# A nanobody against a bacterial DUF3791 domain-containing protein

The nanobody covers a mostly helical surface of its target, a bacterial DUF3791 domain-containing protein, where two stretches of chain bring nonpolar, polar and acidic side chains together. All structures and outcomes here are computed, and none has been confirmed by experiment.

Target sequence: MNLDITNENLYLLLPGKVSRVAQIYAHEHHVTLIEALRCFYHSDTYKRLADESTKLWHYGPVALYQELVDELKQRGSE

Starting nanobody: EVQLLESGGGEVQPGGSLRLSCAASGFTFSSYYMSWYRQAPGKQREWVSTILRRGTTFYAESVKGRFTISRDNAKNTLYLQMSSLRAEDTAVYYCAAIRRFSFGYDEFAPEYIDYWGQGTLVTVKP

In silico complex, binder last:
């Protein structure tokens, strides 16, 4: 079923996706959930997720987690 | 060359247990997400379980609570501990390696797998 997701209603999906990504990050990187949330909210990955036009809201939580990790590796020049 | 070599399949009675292993070589095992898939006769290959690089696990609803995925990055080995086996668990079980998940609602779809093993048969007797 295709719901018409727009910039006005995307916010309904975000809490679930953010929670799942932060839980994965916290476990995989041995940080607190609060540290993981801060990391994700400040990322370009989150900014793209929160913008309907990027279509990242189609991504599952593992794919979004992978985008975050890839972004952080690029920032670390590794 | 990449190899994924499954072992541990066999015949069991309902309610029984098996432990599957997958020995990996030819790639940096610790950099890959690892999964188990299965294919029953006449059916599409379906996702069973995935384990991330540092041990976060995900399970299909049909196996949750009965199967445990694990990995040993030092030994390049993936495991699936199966318990409380049922007739519907009869299938060929495949080890799979994924470097990067792709776009889609079904992020565990088999189309996104980079490397497949040859499979090991699990038969749960009636």
């Amino acid at each position: 079923m295709n719901l018409d997701i727009t910039n006005e209603n995307l916010y309904l999906l975000l809490p679930g996706k953010v929670s799942r990504v932060a839980q994965i990050y916290a476990h995989e990187h041995h940080v607190t959930l609060i540290e993981a949330l801060r990391c994700f909210y400040h990322s370009d990955t989150y900014k793209r997720l929160a913008d309907e036009s990027t279509k990242l809201w189609h991504y599952g939580p593992v794919a979004l987690y992978q985008e975050l990790v890839d972004e952080l590796k690029q920032r670390g020049s590794e | 060359e990449v190899q994924l070599l499954e072992s541990g399949g066999g015949e069991v009675q309902p309610g029984g247990s098996l432990r599957l292993s997958c020995a990996a070589s030819g790639f940096t095992f610790s950099s890959y997400y690892m999964s188990w898939y299965r294919q029953a006769p006449g059916k599409q290959r379906e996702w069973v379980s995935t384990i991330l690089r540092r041990g976060t696990t995900f399970y299909a609803e049909s196996v949750k609570g009965r199967f445990t995925i694990s990995r040993d990055n030092a030994k390049n080995t993936l495991y699936l501990q199966m318990s409380s086996l049922r007739a519907e668990d009869t299938a060929v079980y495949y080890c799979a390696a994924i470097r990067r998940f792709s776009f889609g609602y079904d992020e565990f779809a088999p189309e996104y797998i980079d490397y497949w093993g040859q499979g090991t048969l699990v038969t749960v007797k009636p």

Residues are numbered sequentially along each chain, not by an antibody scheme. Every mutation is in one of the nanobody's binding loops (CDR1 to CDR3), and each mutant is built from, and compared with, the best design so far.

## The CDR3 and CDR2 footprints

Phe103Lys changes a CDR3 ring whose contacts are unknown, since the starting design cannot be placed reliably on the target. The mutant comes out far ahead in the prediction and is carried forward. Lys103 lies against target Tyr59 and forms a salt bridge with target Glu67. Lysine probably suits both, offering a hydrocarbon stem to the ring and a positive tip to the acid.

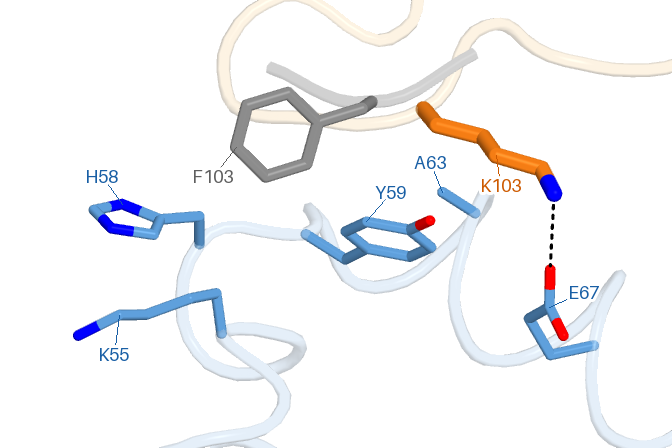
Phe103Lys, with the old side chain gray, the new one orange, and target Lys55, His58, Tyr59, Ala63 and Glu67 blue. Each close-up shows one of several predicted models, with close polar atoms joined by dashes; only those that persist from model to model count as bonds in the text.

Arg53Tyr + Phe58Leu alters CDR2, where the Arg53 backbone hydrogen-bonds to target Glu28 and Phe58 rests on target Ile24 and Val62. It underperforms badly in silico, and no dependable binding arrangement emerges. Leucine may cover that nonpolar patch poorly, although either mutation could be responsible.

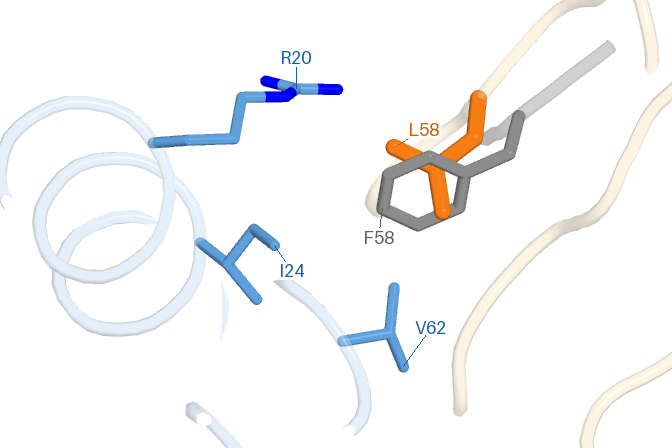
Phe58Leu beside target Arg20, Ile24 and Val62.

Arg53Leu + Phe101Val replaces the same arginine and a CDR3 ring touching target Val62. The pair is predicted to be advantageous and is kept. Leu53 preserves the backbone bond, while Val101 touches target Val62 and Ala63 and bonds through its backbone to target Gln66. Nanobody Tyr33 and Leu52 also reach Val62, suggesting that the smaller side chain lets the loops settle closer.

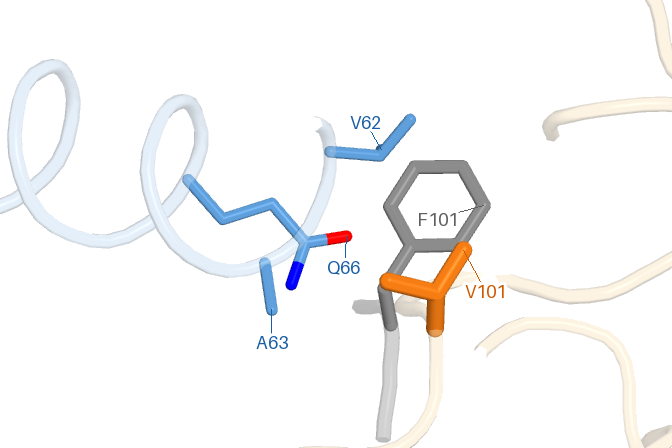
Phe101Val with target Val62, Ala63 and Gln66.

Phe108Asp replaces a CDR3 residue that only grazes target Val62. By the model, this mutant is much less likely to bind. Asp108 finds no lasting partner, and its neighbour Glu107 loses its hydrogen bonds to the backbone of target Val62 and Ala63. The ring may support the loop shape that positions Glu107.

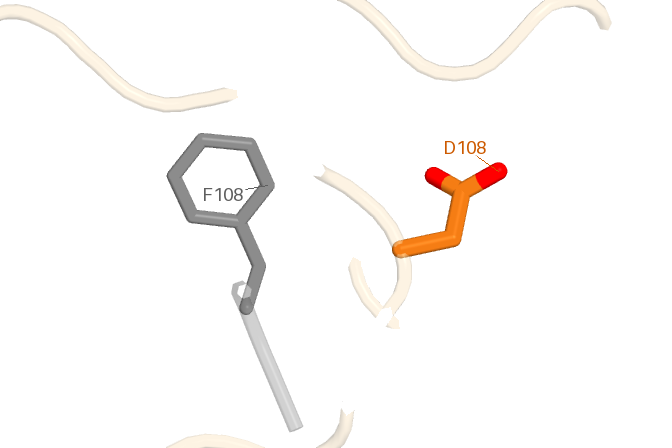
Phe108Asp, with the old binder laid onto the new pose and no target residue near enough to draw.

Phe58Asp + Arg100Leu changes the ring on target Ile24 and Val62, plus a CDR3 arginine that lies along target Gln66 and pairs with target Asp70. The prediction puts it far behind, with no trustworthy placement. Burying a charge against nonpolar side chains is a plausible cost, but the two effects cannot be separated.

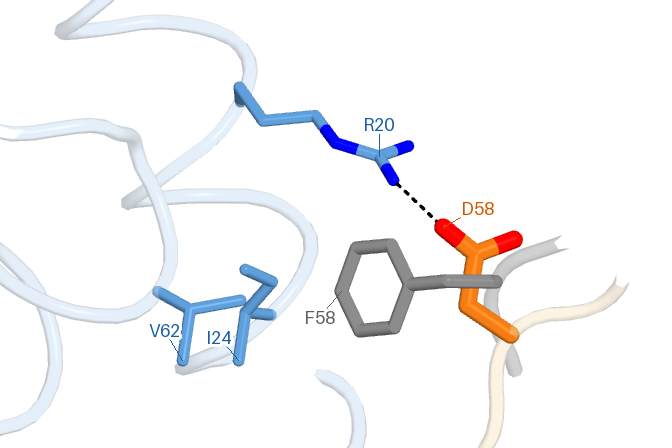
Phe58Asp beside target Arg20, Ile24 and Val62.

Gly55Arg + Phe108Val replaces a CDR2 glycine, backbone-bonded to target Glu28, and the ring grazing target Val62. It is predicted to be very damaging. Arg55 keeps that bond and adds others to target His27 and His30. In CDR3, however, Arg100 takes over target Glu67 from Lys103, and Glu107 loses contact with target Gly60 and its bond to Val62. This fits a supporting role for Phe108, though Arg55 may contribute.

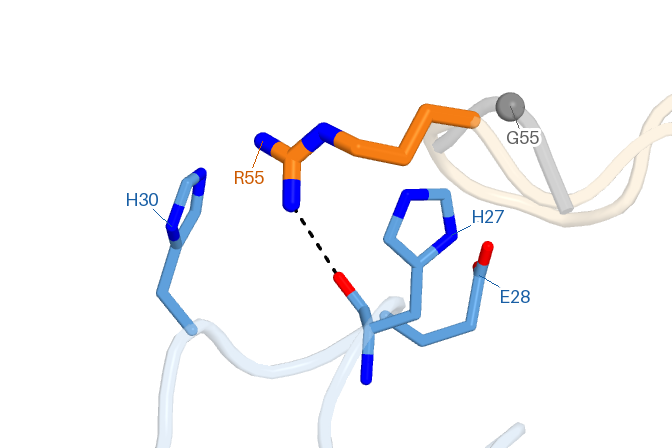
Gly55Arg with target His27, Glu28 and His30.

## Around the target helix bearing Val62 and Gln66

Arg100His + Val101Asn changes adjacent residues: the arginine meets target Gln66 and Asp70, and the valine meets target Val62, Ala63 and Gln66. The mutant falls far behind in the prediction. His100 hydrogen-bonds to Gln66 but has no salt bridge, and Asn101 retains only Val62. A polar amide probably suits this nonpolar spot less well than valine.

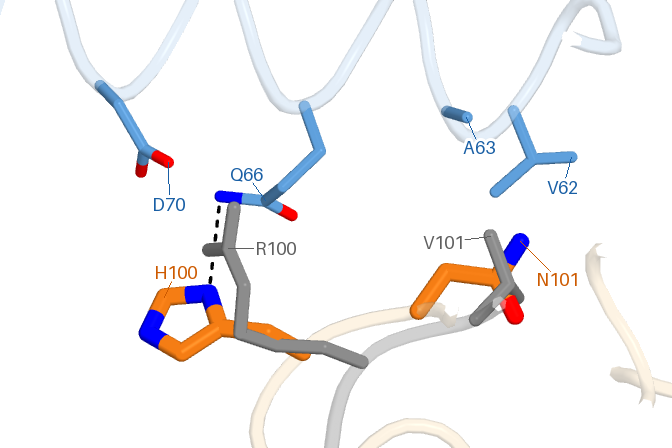
Arg100His + Val101Asn with target Val62, Ala63, Gln66 and Asp70.

Arg99Gln + Val101Arg alters that valine and a CDR3 arginine that brushes target Gln66. In silico, it underperforms by a wide margin. Neither new residue holds a contact, and nanobody Tyr33 no longer rests on Gln66. Arginine may be too long and too charged for the valine's place.

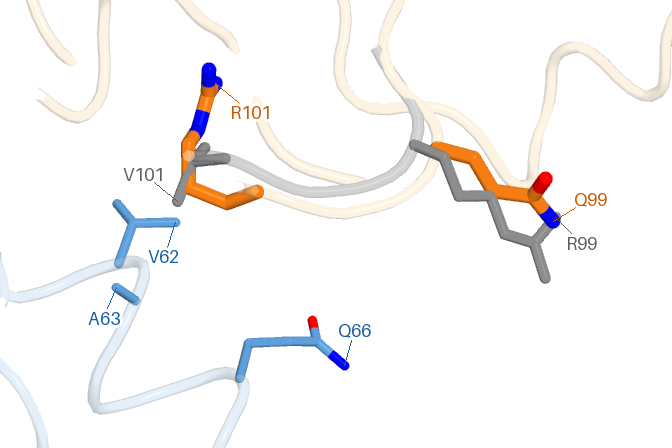
Arg99Gln + Val101Arg with target Val62, Ala63 and Gln66.

Leu52Lys + Lys103Met replaces a CDR2 leucine touching target Glu28 and Val62, and the lysine at target Tyr59 and Glu67. The model makes binding far less likely and finds no convincing orientation. Methionine cannot form the salt bridge, and Lys52 would put a charge near Val62; either could matter.

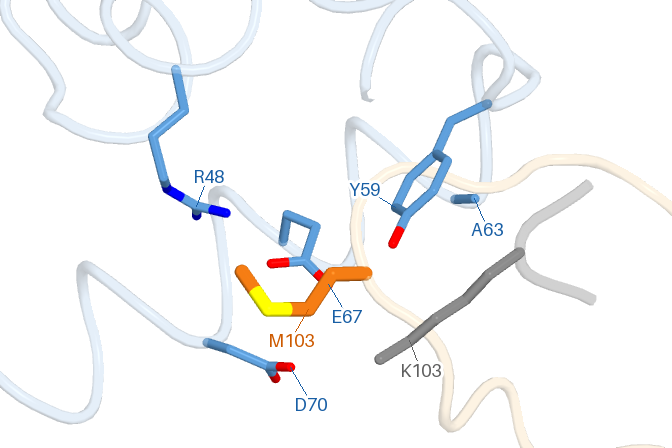
Lys103Met, laid onto the earlier design's pose, with target Arg48, Tyr59, Ala63, Glu67 and Asp70.

Tyr33Phe + Arg100Asn changes a CDR1 tyrosine that touches target Val62 and hydrogen-bonds to target Gln66, along with the arginine at Gln66 and Asp70. The pair is predicted to be tolerated, with no clear change, and is not kept. Phe33 still contacts Val62 and Gln66 without the hydrogen bond, while Asn100 only skims Gln66. The hydroxyl and the Asp70 salt bridge thus seem dispensable, at least together.

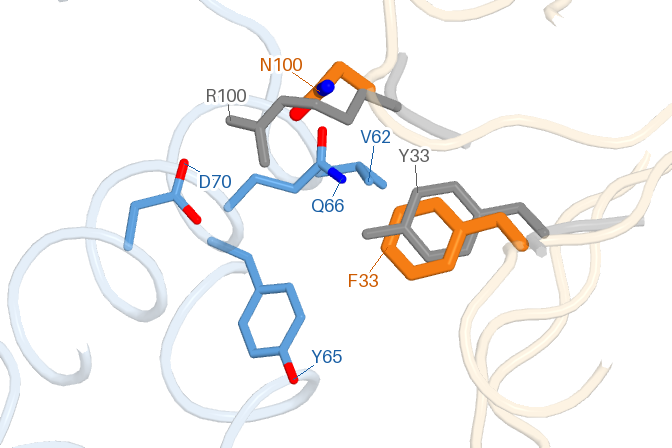
Tyr33Phe + Arg100Asn with target Val62, Tyr65, Gln66 and Asp70.

Phe58Asn + Ser102Tyr replaces the ring on target Ile24 and Val62 and a CDR3 serine in faint contact with target Ala63. It comes out far behind in the prediction, its position on the target uncertain. Loss of the Phe58 ring is again a suspect, though a bulky Tyr102 could also crowd the interface.

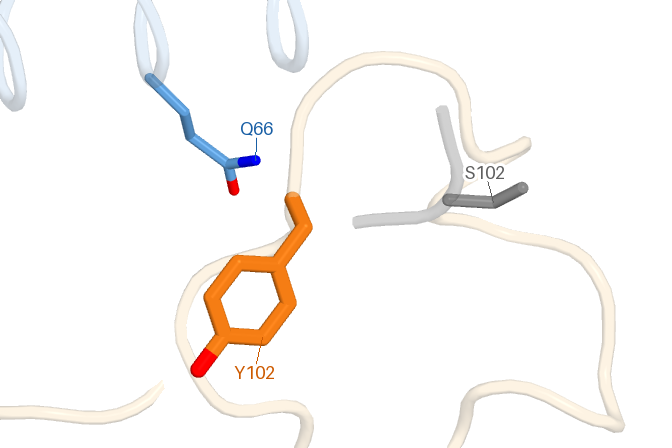
Ser102Tyr, laid onto the earlier design's pose, with target Gln66.

Val101Phe alone restores the starting ring where valine meets target Val62, Ala63 and Gln66. This mutant underperforms in silico. Phe101 touches only Val62, and nanobody Tyr33 stops resting against Val62 and Gln66. This isolates a predicted benefit of valine, probably because its compactness lets the backbone and neighbouring residues approach the helix.

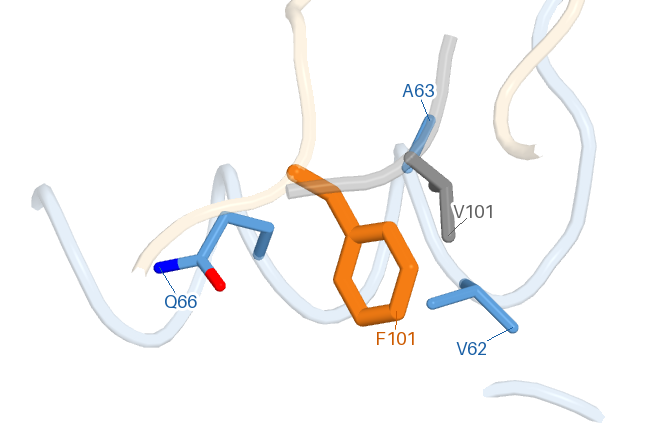
Val101Phe with target Val62, Ala63 and Gln66.

Glu107Trp replaces a CDR3 glutamate that lies over target Gly60, Pro61 and Val62 and hydrogen-bonds to the backbone of Val62 and Ala63. The mutation is predicted to be damaging. Trp107 touches Pro61 and Val62 but makes neither bond, and a new backbone bond between nanobody Gly104 and target Gly60 apparently fails to compensate. Glutamate likely caps the exposed amide groups at the start of the helix, which tryptophan cannot do.

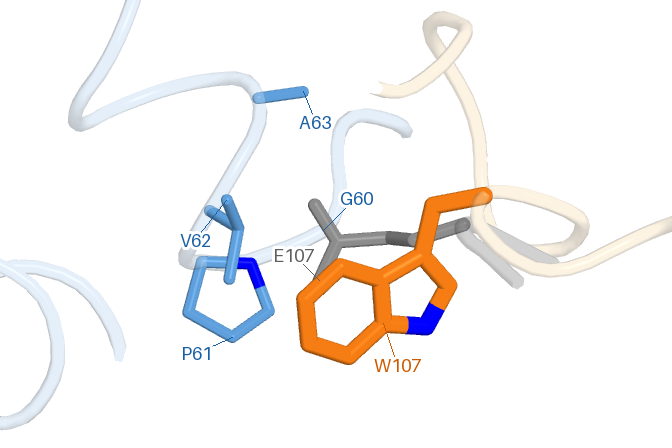
Glu107Trp with target Gly60, Pro61, Val62 and Ala63.

## The CDR2 turn at target Glu28, and CDR3 alongside

Leu52Ile + Thr56Ile changes the leucine on target Glu28 and Val62 and a threonine that hydrogen-bonds to target His27 and Glu28. By the model, binding becomes much less likely. Ile52 touches only Glu28, Ile56 meets target Ile24 and His27 without hydrogen bonds, and nanobody Leu53 loses its backbone bond to Glu28. The weakened polar network around that acid is a likely cause.

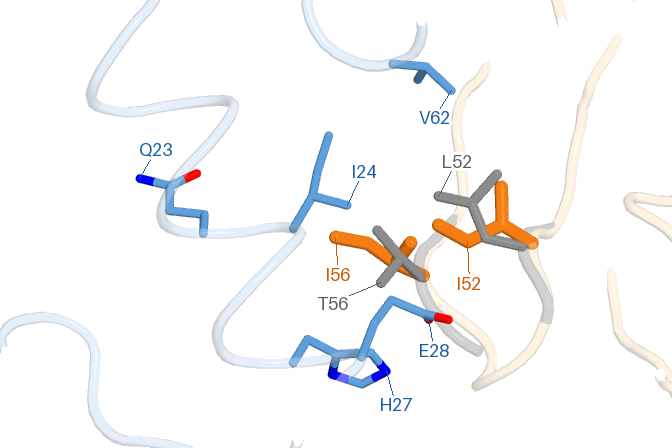
Leu52Ile + Thr56Ile with target Gln23, Ile24, His27, Glu28 and Val62.

Arg100Ser + Val101His alters the CDR3 pair spanning target Val62, Ala63, Gln66 and Asp70. It strongly underperforms in silico. Ser100 has no stable contact, and His101 touches only Gln66. Since asparagine at position 100 is tolerated in another pair, losing valine seems the likelier cause.

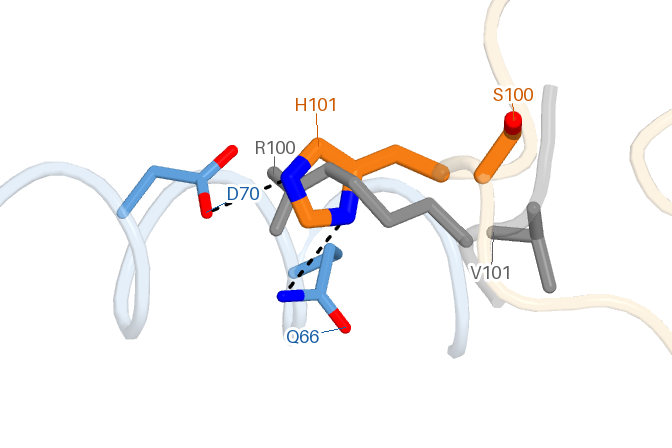
Arg100Ser + Val101His, with the old binder laid onto the new pose, beside target Gln66 and Asp70.

Leu53Glu + Arg54Ala changes CDR2 residues whose backbones bond to target Glu28, which Arg54 also leans against. The mutant comes out ahead in the prediction and is kept. Those contacts persist, consistent with a grip made mainly by backbone. Nanobody Arg100 gains a salt bridge to target Glu67, while Leu52 leaves target Val62. Glu53 sits near the like charge of Glu28, so the contacts do not readily explain the gain, and neither mutation can be credited alone.

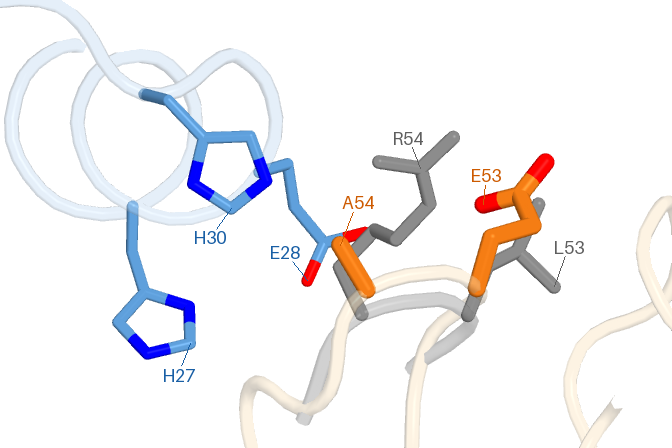
Leu53Glu + Arg54Ala with target His27, Glu28 and His30.

## The whole interface

The best design overall differs from the start by Arg53Glu + Arg54Ala + Phe101Val + Phe103Lys. It comes out far ahead of the start in the prediction, with a confidently modelled interface.

Final nanobody: EVQLLESGGGEVQPGGSLRLSCAASGFTFSSYYMSWYRQAPGKQREWVSTILEAGTTFYAESVKGRFTISRDNAKNTLYLQMSSLRAEDTAVYYCAAIRRVSKGYDEFAPEYIDYWGQGTLVTVKP

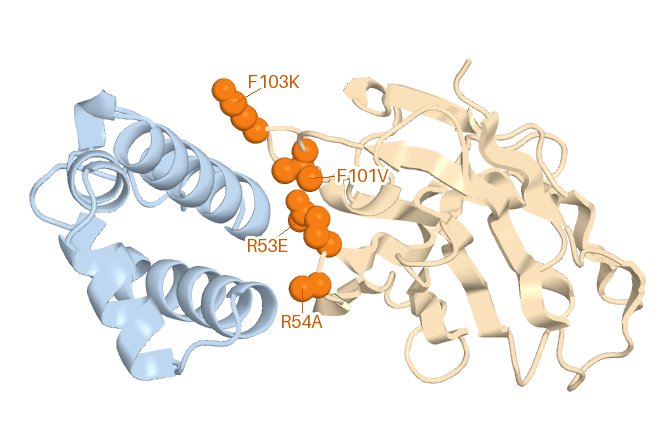
The final complex, with the target pale blue, the nanobody pale orange and side chains that differ from the start as orange spheres.

In CDR3, the predictions favor lysine at 103 for target Tyr59 and Glu67, compact valine at 101 against target Val62 and Ala63, and glutamate at 107 for the start of that helix. They also favor keeping Phe108, despite its slight direct contact. In CDR1, an aromatic ring at 33 covers target Val62 and Gln66 and appears not to need its hydroxyl.

In CDR2, where the evidence comes only from paired mutations, they favor Phe58 over target Ile24 and Val62, together with Leu52 and a turn whose backbone and Thr56 hydrogen-bond to target Glu28. The side chains at 53 and 54 have more freedom. The predictions argue against bulky or polar residues at 101, giving up the rings at 58 and 108, and trading the polar groups at 56, 103 and 107 for hydrophobic ones.